Researcher: The target is a DNA-directed DNA polymerase from Methanohalophilus, possibly just one domain.

Target sequence: MPVLDNLADDVIKKTIKRGVSFRQVTLIVITSDFKTQTRNHTLQRAVAEKEILRSNLDKLLTTFLEENKLAIRRIGVRVAGLQEVSSQTTLASYF

Starting nanobody, numbered sequentially: QVQLQESGGGLVQPGGSLRLSCAASGTTFSYYGMGWYRQAPGKERELVASIYSNGRTKYAESVEGRFTISRDNVKNTLYLQMNSLKPEDTAMYYCRDLMTGSWGQGTQVTVSS

Co-folded model of the target and the binder:
């Protein structure tokens, strides 16, 4: 789906620009009743790779559609559990 | 933990073909995303091909038209059909679960005259 590809591209570009990787992927869904629902998945290690992000979004969306009958008005993507990509293990901040 | 085991590598002449296989052991094969990567000596590991839950595939430009990724969800096996092989395709090939980021052990493909 082009929407998920575009969202994944945008997230990956931002994480690379900030020099960070992520451990949590969140799908954000606004349903036809205007309620916001989220589905997330936590990885064993932080990554900064589009293919892993895209695969997790596919699973989260597929699972959401199996569980919910309402139409989707909007989809968003958020990543969390940020770590610096530098080889050092000392991290001073998270976003 | 997911354990991924590649097989089917070997020595082949330019223009030849190989079929790589990747089987999962100990856990369920990822339905939503699997990929093949390769690493040539002195280079970083790169994506070769990926396949997703809807059957959508993606290929590196250097292999498009020559390689075909596929999977058998019943057998939990991922495949890479490699045709028209070139010396530049020489690398260690790795299977990867794109849901977890887990790597296989790798299988060597060597293309030389």
């Amino acid at each position: 789906m082009p929407v998920l590809d575009n969202l994944a591209d945008d997230v990956i570009k931002k994480t690379i620009k900030r020099g960070v990787s992520f451990r949590q992927v969140t799908l954000i869904v606004i349903t036809s009743d205007f309620k916001t629902q989220t589905r997330n998945h936590t990885l064993q290690r932080a990554v900064a790779e589009k293919e892993i992000l895209r695969s997790n979004l596919d699973k989260l969306l597929t699972t959401f559609l199996e569980e919910n009958k309402l139409a989707i008005r909007r989809i968003g993507v958020r990543v969390a559990g940020l770590q610096e990509v530098s080889s050092q293990t000392t991290l001073a901040s998270y976003f | 933990q997911v354990q991924l085991q590649e097989s089917g590598g070997g020595l082949v002449q330019p223009g030849g073909s190989l079929r790589l296989s990747c089987a999962a052991s100990g856990t369920t094969f990822s339905y939503y995303g699997m990929g093949w990567y390769r690493q040539a000596p002195g280079k970083e590991r790169e994506l070769v091909a990926s396949i997703y839950s809807n059957g959508r595939t993606k290929y590196a430009e250097s292999v498009e038209g020559r390689f075909t990724i596929s999977r058998d969800n019943v057998k939990n096996t991922l495949y890479l059909q490699m045709n028209s092989l070139k010396p530049e395709d020489t690398a260690m090939y790795y299977c990867r679960d794109l849901m977890t980021g887990s790597w296989g052990q790798g299988t060597q493909v060597t293309v030389s005259s």

All structures and binding outcomes here are computed, not measured.

What does N54->Y/M99->W do?

Modeller: It is predicted to bind far more tightly and becomes the incumbent. In CDR3, M99 lay against target S55, N56 and K59; the larger tryptophan trades S55 for H41 and L60, plausibly burying more surface. In CDR2, Y54 grazes target T62, where asparagine had no steady partner. Neither edit is tested alone.

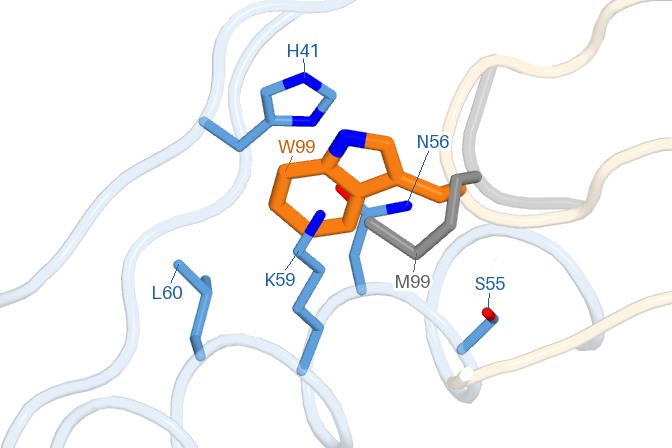
M99->W with target H41, N56, K59 and L60; the old side chain is gray, the new orange and the target blue. In every panel, a dashed line is a polar contact in that particular model; the text goes by what most predictions agree on, which may be fewer bonds.

Researcher: What about S53->D/D97->E/L98->Y?

Modeller: Predicted binding is greatly reduced, with no reliable pose. Binder L98 rested on target E51 and I52, where tyrosine may fit poorly. Aspartate at 53 could also repel nearby target D58.

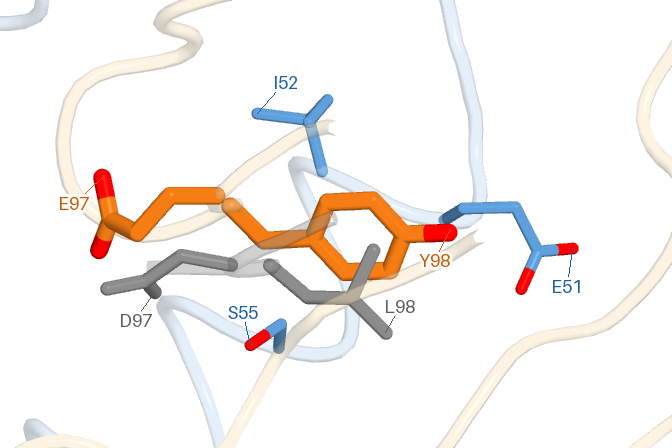
L98->Y and D97->E near target E51, I52 and S55.

Researcher: And Y32->Q/Y52->H/S53->E?

Modeller: This is a much poorer predicted binder, and its placement is uncertain. It gives up two tyrosines, one against target K59 and T62, the other against R54 and S55, and again puts an acid near target D58.

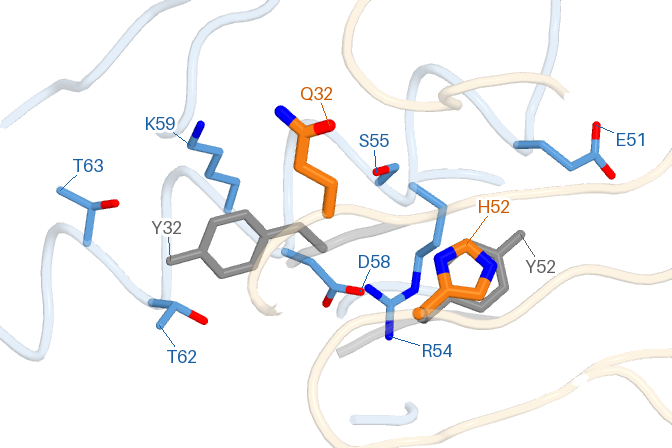
Y32->Q and Y52->H on the earlier pose, with target R54, S55, K59 and T62.

Researcher: How does G33->D/L98->I fare?

Modeller: It is computed to be highly unfavorable, with no convincing complex. The backbone of G33, in CDR1, hydrogen-bonded to target S55, so a side chain may crowd that helix. Isoleucine's branching might also disturb the fit against target E51 and I52.

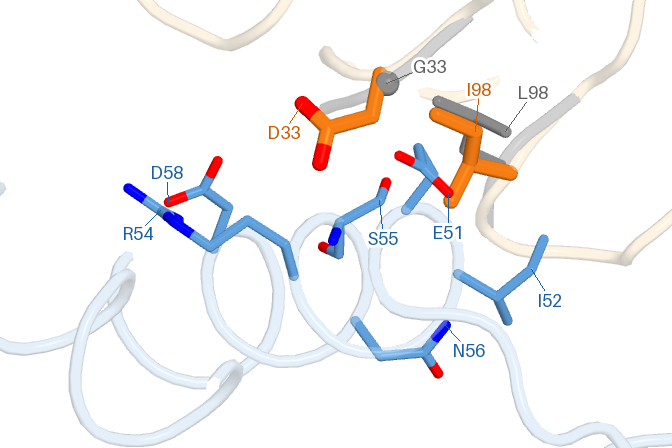
L98->I and G33->D on the earlier pose, with target E51, I52 and S55.

Researcher: What happens with S53->R/L98->N?

Modeller: The variant is predicted to bind far more weakly and finds no dependable pose. Arginine would complement target D58 in charge but may be too bulky, while asparagine offers target I52 less nonpolar surface than leucine.

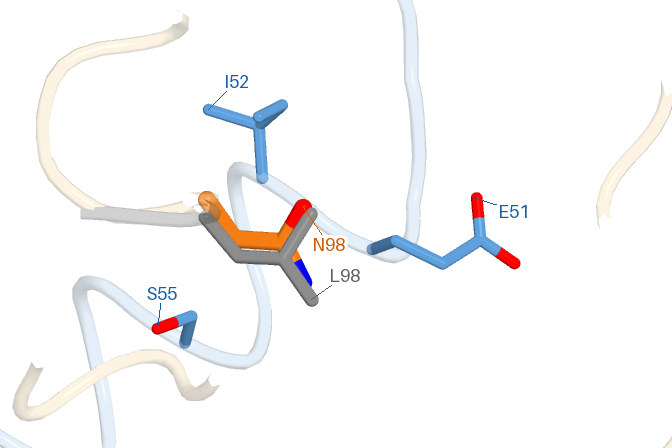
L98->N on the earlier pose, with target E51, I52 and S55.

Researcher: And Y32->K/L98->H?

Modeller: Predicted binding is improved, and both edits carry forward. H98 keeps leucine's contact with target I52 and backbone bond to N56, and adds a hydrogen bond to S55; a polar ring plausibly suits this mixed surface. Binder S50 and Y52 gain hydrogen bonds to target E51. K32 only brushes target K59, losing tyrosine's contacts, so histidine is the likelier contributor, though it is not isolated.

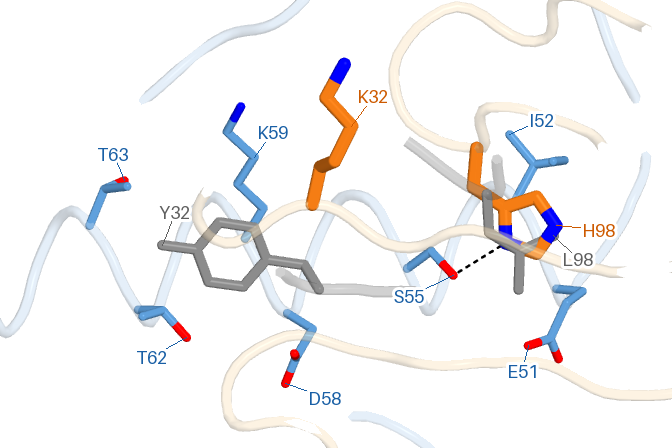
L98->H and Y32->K with target I52, S55 and K59.

Researcher: What of G33->A/Y52->N/Y54->R?

Modeller: They are predicted to destabilize the complex severely, leaving its geometry unresolved. Asparagine probably cannot replace binder Y52, which both hydrogen-bonded to target E51 and covered S55. The ring against target T62 goes too, and alanine adds bulk near S55.

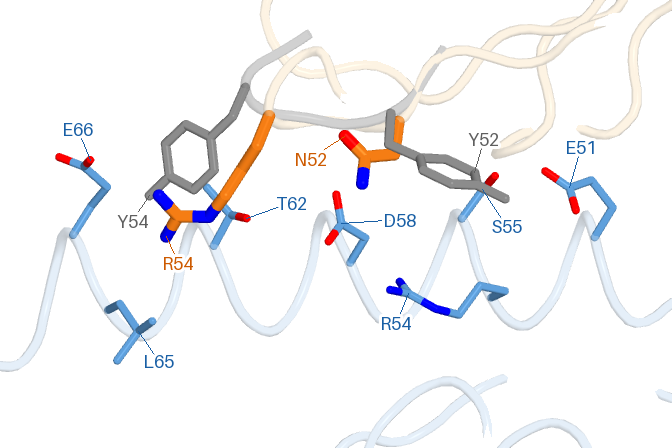
Y54->R and Y52->N on the earlier pose, with target E51, S55 and T62.

Researcher: Does Y54->F/R96->G change anything?

Modeller: It makes a far poorer predicted binder, without a trustworthy pose. Phenylalanine keeps a ring for target T62, so I suspect the glycine, which removes a CDR3 salt bridge to target E49 and contact with I52.

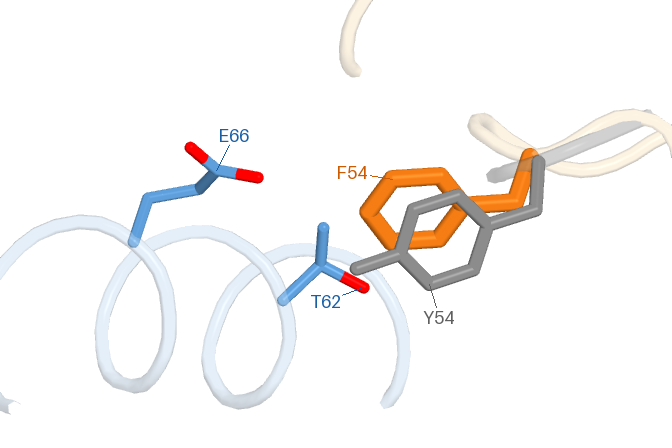
Y54->F on the earlier pose, with target T62 and E66.

Researcher: How about Y31->F/S102->P?

Modeller: Predicted binding is sharply reduced, and no arrangement is convincing. Binder Y31 only skimmed target K59, whereas S102 hydrogen-bonded to target Q44. Proline cannot donate that bond and may distort CDR3.

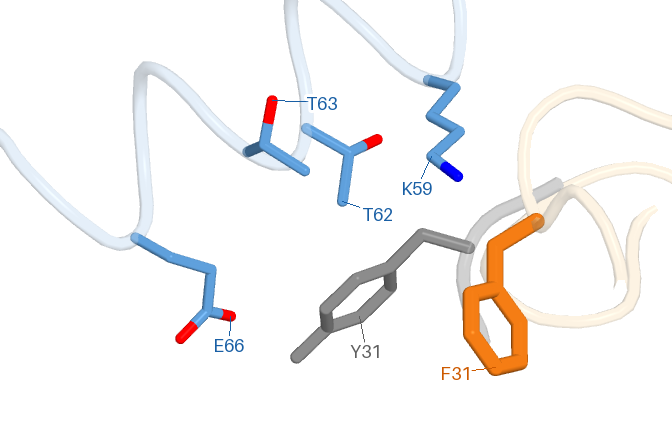
Y31->F on the earlier pose, with target K59 and T62.

Researcher: And Y31->F/S102->L?

Modeller: This is a better predicted binder and the new incumbent. L102 replaces the hydrogen bond with packing against target Q44, and F31 forms a backbone hydrogen bond to target K59. Since both variants share F31, the previous loss points to proline, although this gain could come from either edit.

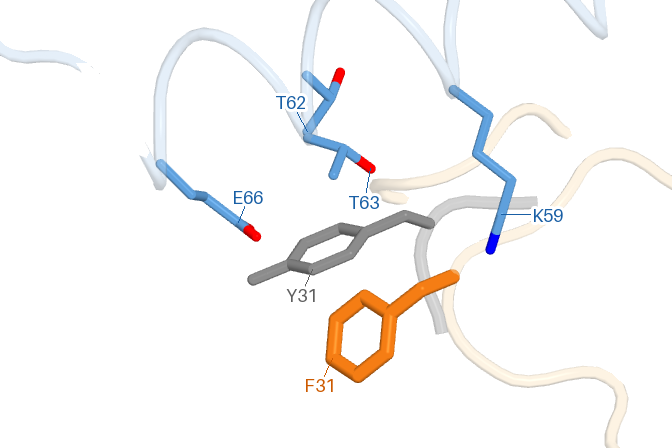
Y31->F with target K59, T62 and T63.

Researcher: What does H98->L/W99->M give?

Modeller: Restoring these starting residues is computed to be strongly unfavorable. The pose shifts: methionine loses target H41 and L60, and leucine touches E51 instead of I52 and S55. The two rings together seem to hold CDR3 in place.

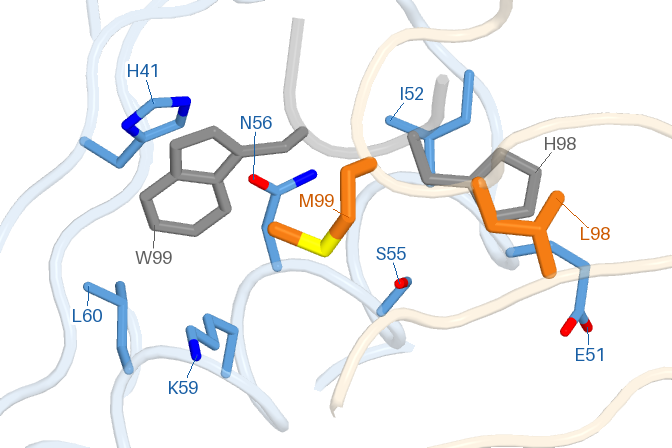
W99->M and H98->L with target H41, I52, S55 and L60.

Researcher: And S30->L/K32->Y?

Modeller: Predicted binding is essentially unchanged, so the incumbent stays. Binder L30 has no stable partner, where serine grazed target K59, and tyrosine leans on K59 much as lysine did.

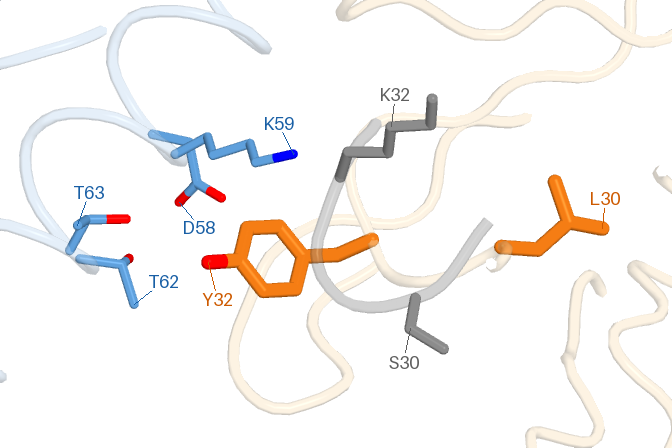
K32->Y and S30->L near target K59 and T62.

Researcher: What about K58->N/W99->D?

Modeller: It is predicted to bind much more weakly. D99 gains a salt bridge to target K59 but loses tryptophan's packing on H41, N56 and L60. Binder N58, in CDR2, forfeits lysine's salt bridge to target E51. The new charge pair apparently cannot repay those losses.

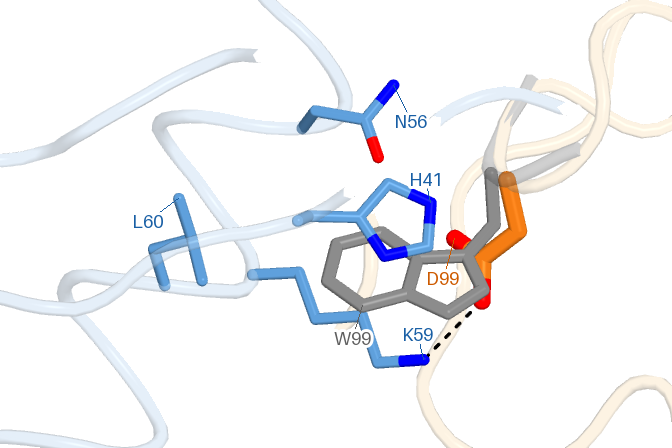
W99->D with target H41, N56, K59 and L60.

Researcher: How does Y52->N/R56->H do?

Modeller: Predicted binding is heavily reduced, with no credible pose. Histidine should ease the repulsion between binder R56 and target R54, but losing binder Y52, which spanned target E51, R54, S55 and D58, probably matters more.

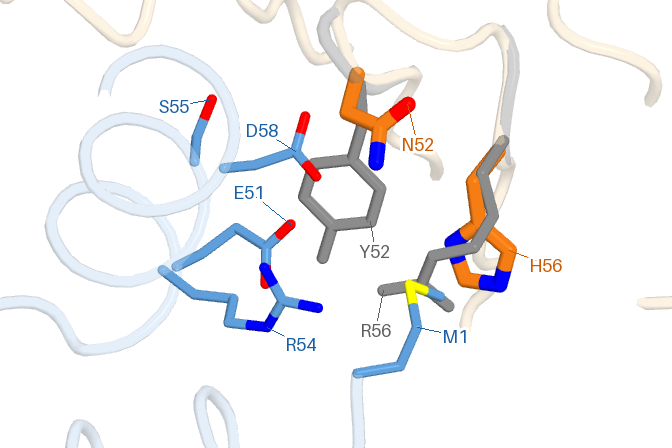
Y52->N and R56->H on the earlier pose, with target E51, R54, S55 and D58.

Researcher: And S30->L/K32->Y/G101->L?

Modeller: These are predicted to stabilize the complex, and all join the incumbent. The first two were neutral together, so the credit goes to L101 in CDR3. Glycine scarcely reached target L43; leucine nestles against L43, R45, V47 and I52, apparently covering a largely hydrophobic patch.

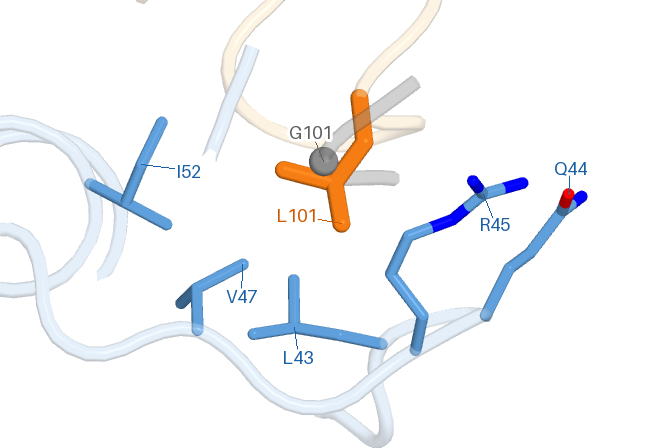
G101->L with target L43, R45, V47 and I52.

Researcher: What happens with S50->R/R96->K?

Modeller: The variant is a far poorer predicted binder and cannot be placed reliably. Binder S50 hydrogen-bonded to target E51, and arginine may not fit there. Lysine keeps R96's charge but may not reproduce its contacts with target E49 and I52.

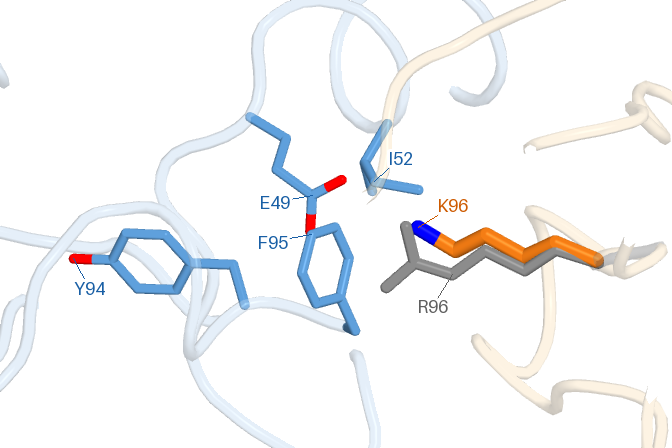
R96->K on the earlier pose, with target E49 and I52.

Researcher: And Y32->N/G33->S/Y54->S?

Modeller: They are computed to be very unfavorable, and the pose is uncertain. Small polar residues replace the rings against target K59 and T62, and position 33 gains a side chain near target S55. Any of these could be responsible.

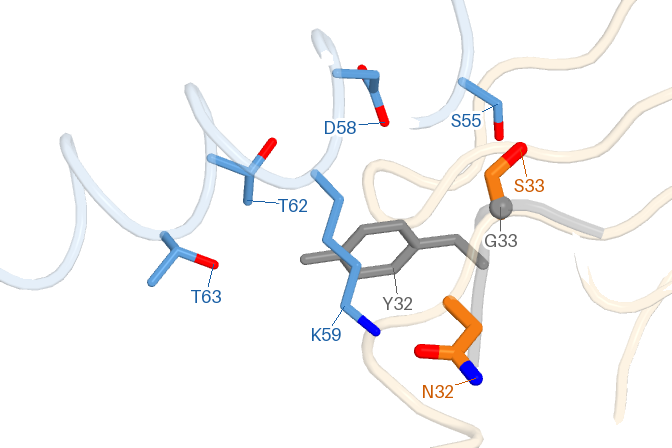
Y32->N and G33->S on the earlier pose, with target S55, K59 and T62.

Researcher: Which design is best overall?

Modeller: The one carrying S30->L/Y31->F/N54->Y/L98->H/M99->W/G101->L/S102->L, predicted to bind far more tightly than the start, with a confidently modelled interface.

Final sequence: QVQLQESGGGLVQPGGSLRLSCAASGTTFLFYGMGWYRQAPGKERELVASIYSYGRTKYAESVEGRFTISRDNVKNTLYLQMNSLKPEDTAMYYCRDHWTLLWGQGTQVTVSS

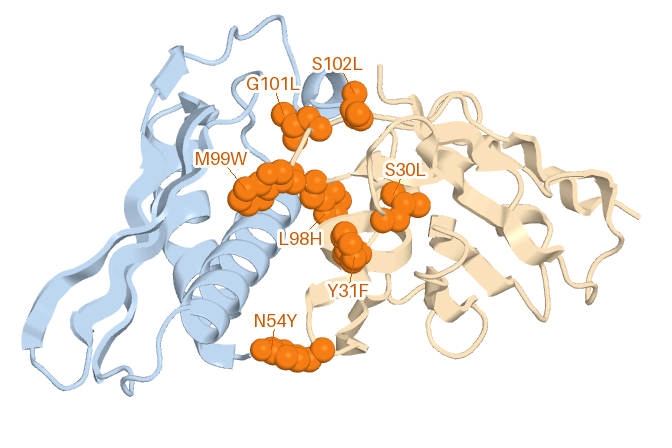
The final complex, with the target pale blue, the binder pale orange and side chains differing from the start as orange spheres.

Researcher: What does this target want from a binder?

Modeller: The predictions favor covering the target helix from K50 to T63, and the loop before it, with rings and nonpolar side chains. In CDR3, that means tryptophan at 99 against target H41 and L60, histidine at 98 against I52 and S55, and leucine at 101 on L43, V47 and I52. In CDR2, Y52 lies along the helix and Y54 meets target T62.

They also favor partners for the target's acids: binder R96 for E49, S50, Y52 and K58 for E51, and S53 for D58. Binder position 32 accepts tyrosine or lysine.

Avoid proline at binder 102. Predicted binding also falls in every variant that enlarges G33, charges S53, replaces S50, Y52 or R96, or shrinks W99, though each came with other edits, so individual blame is uncertain.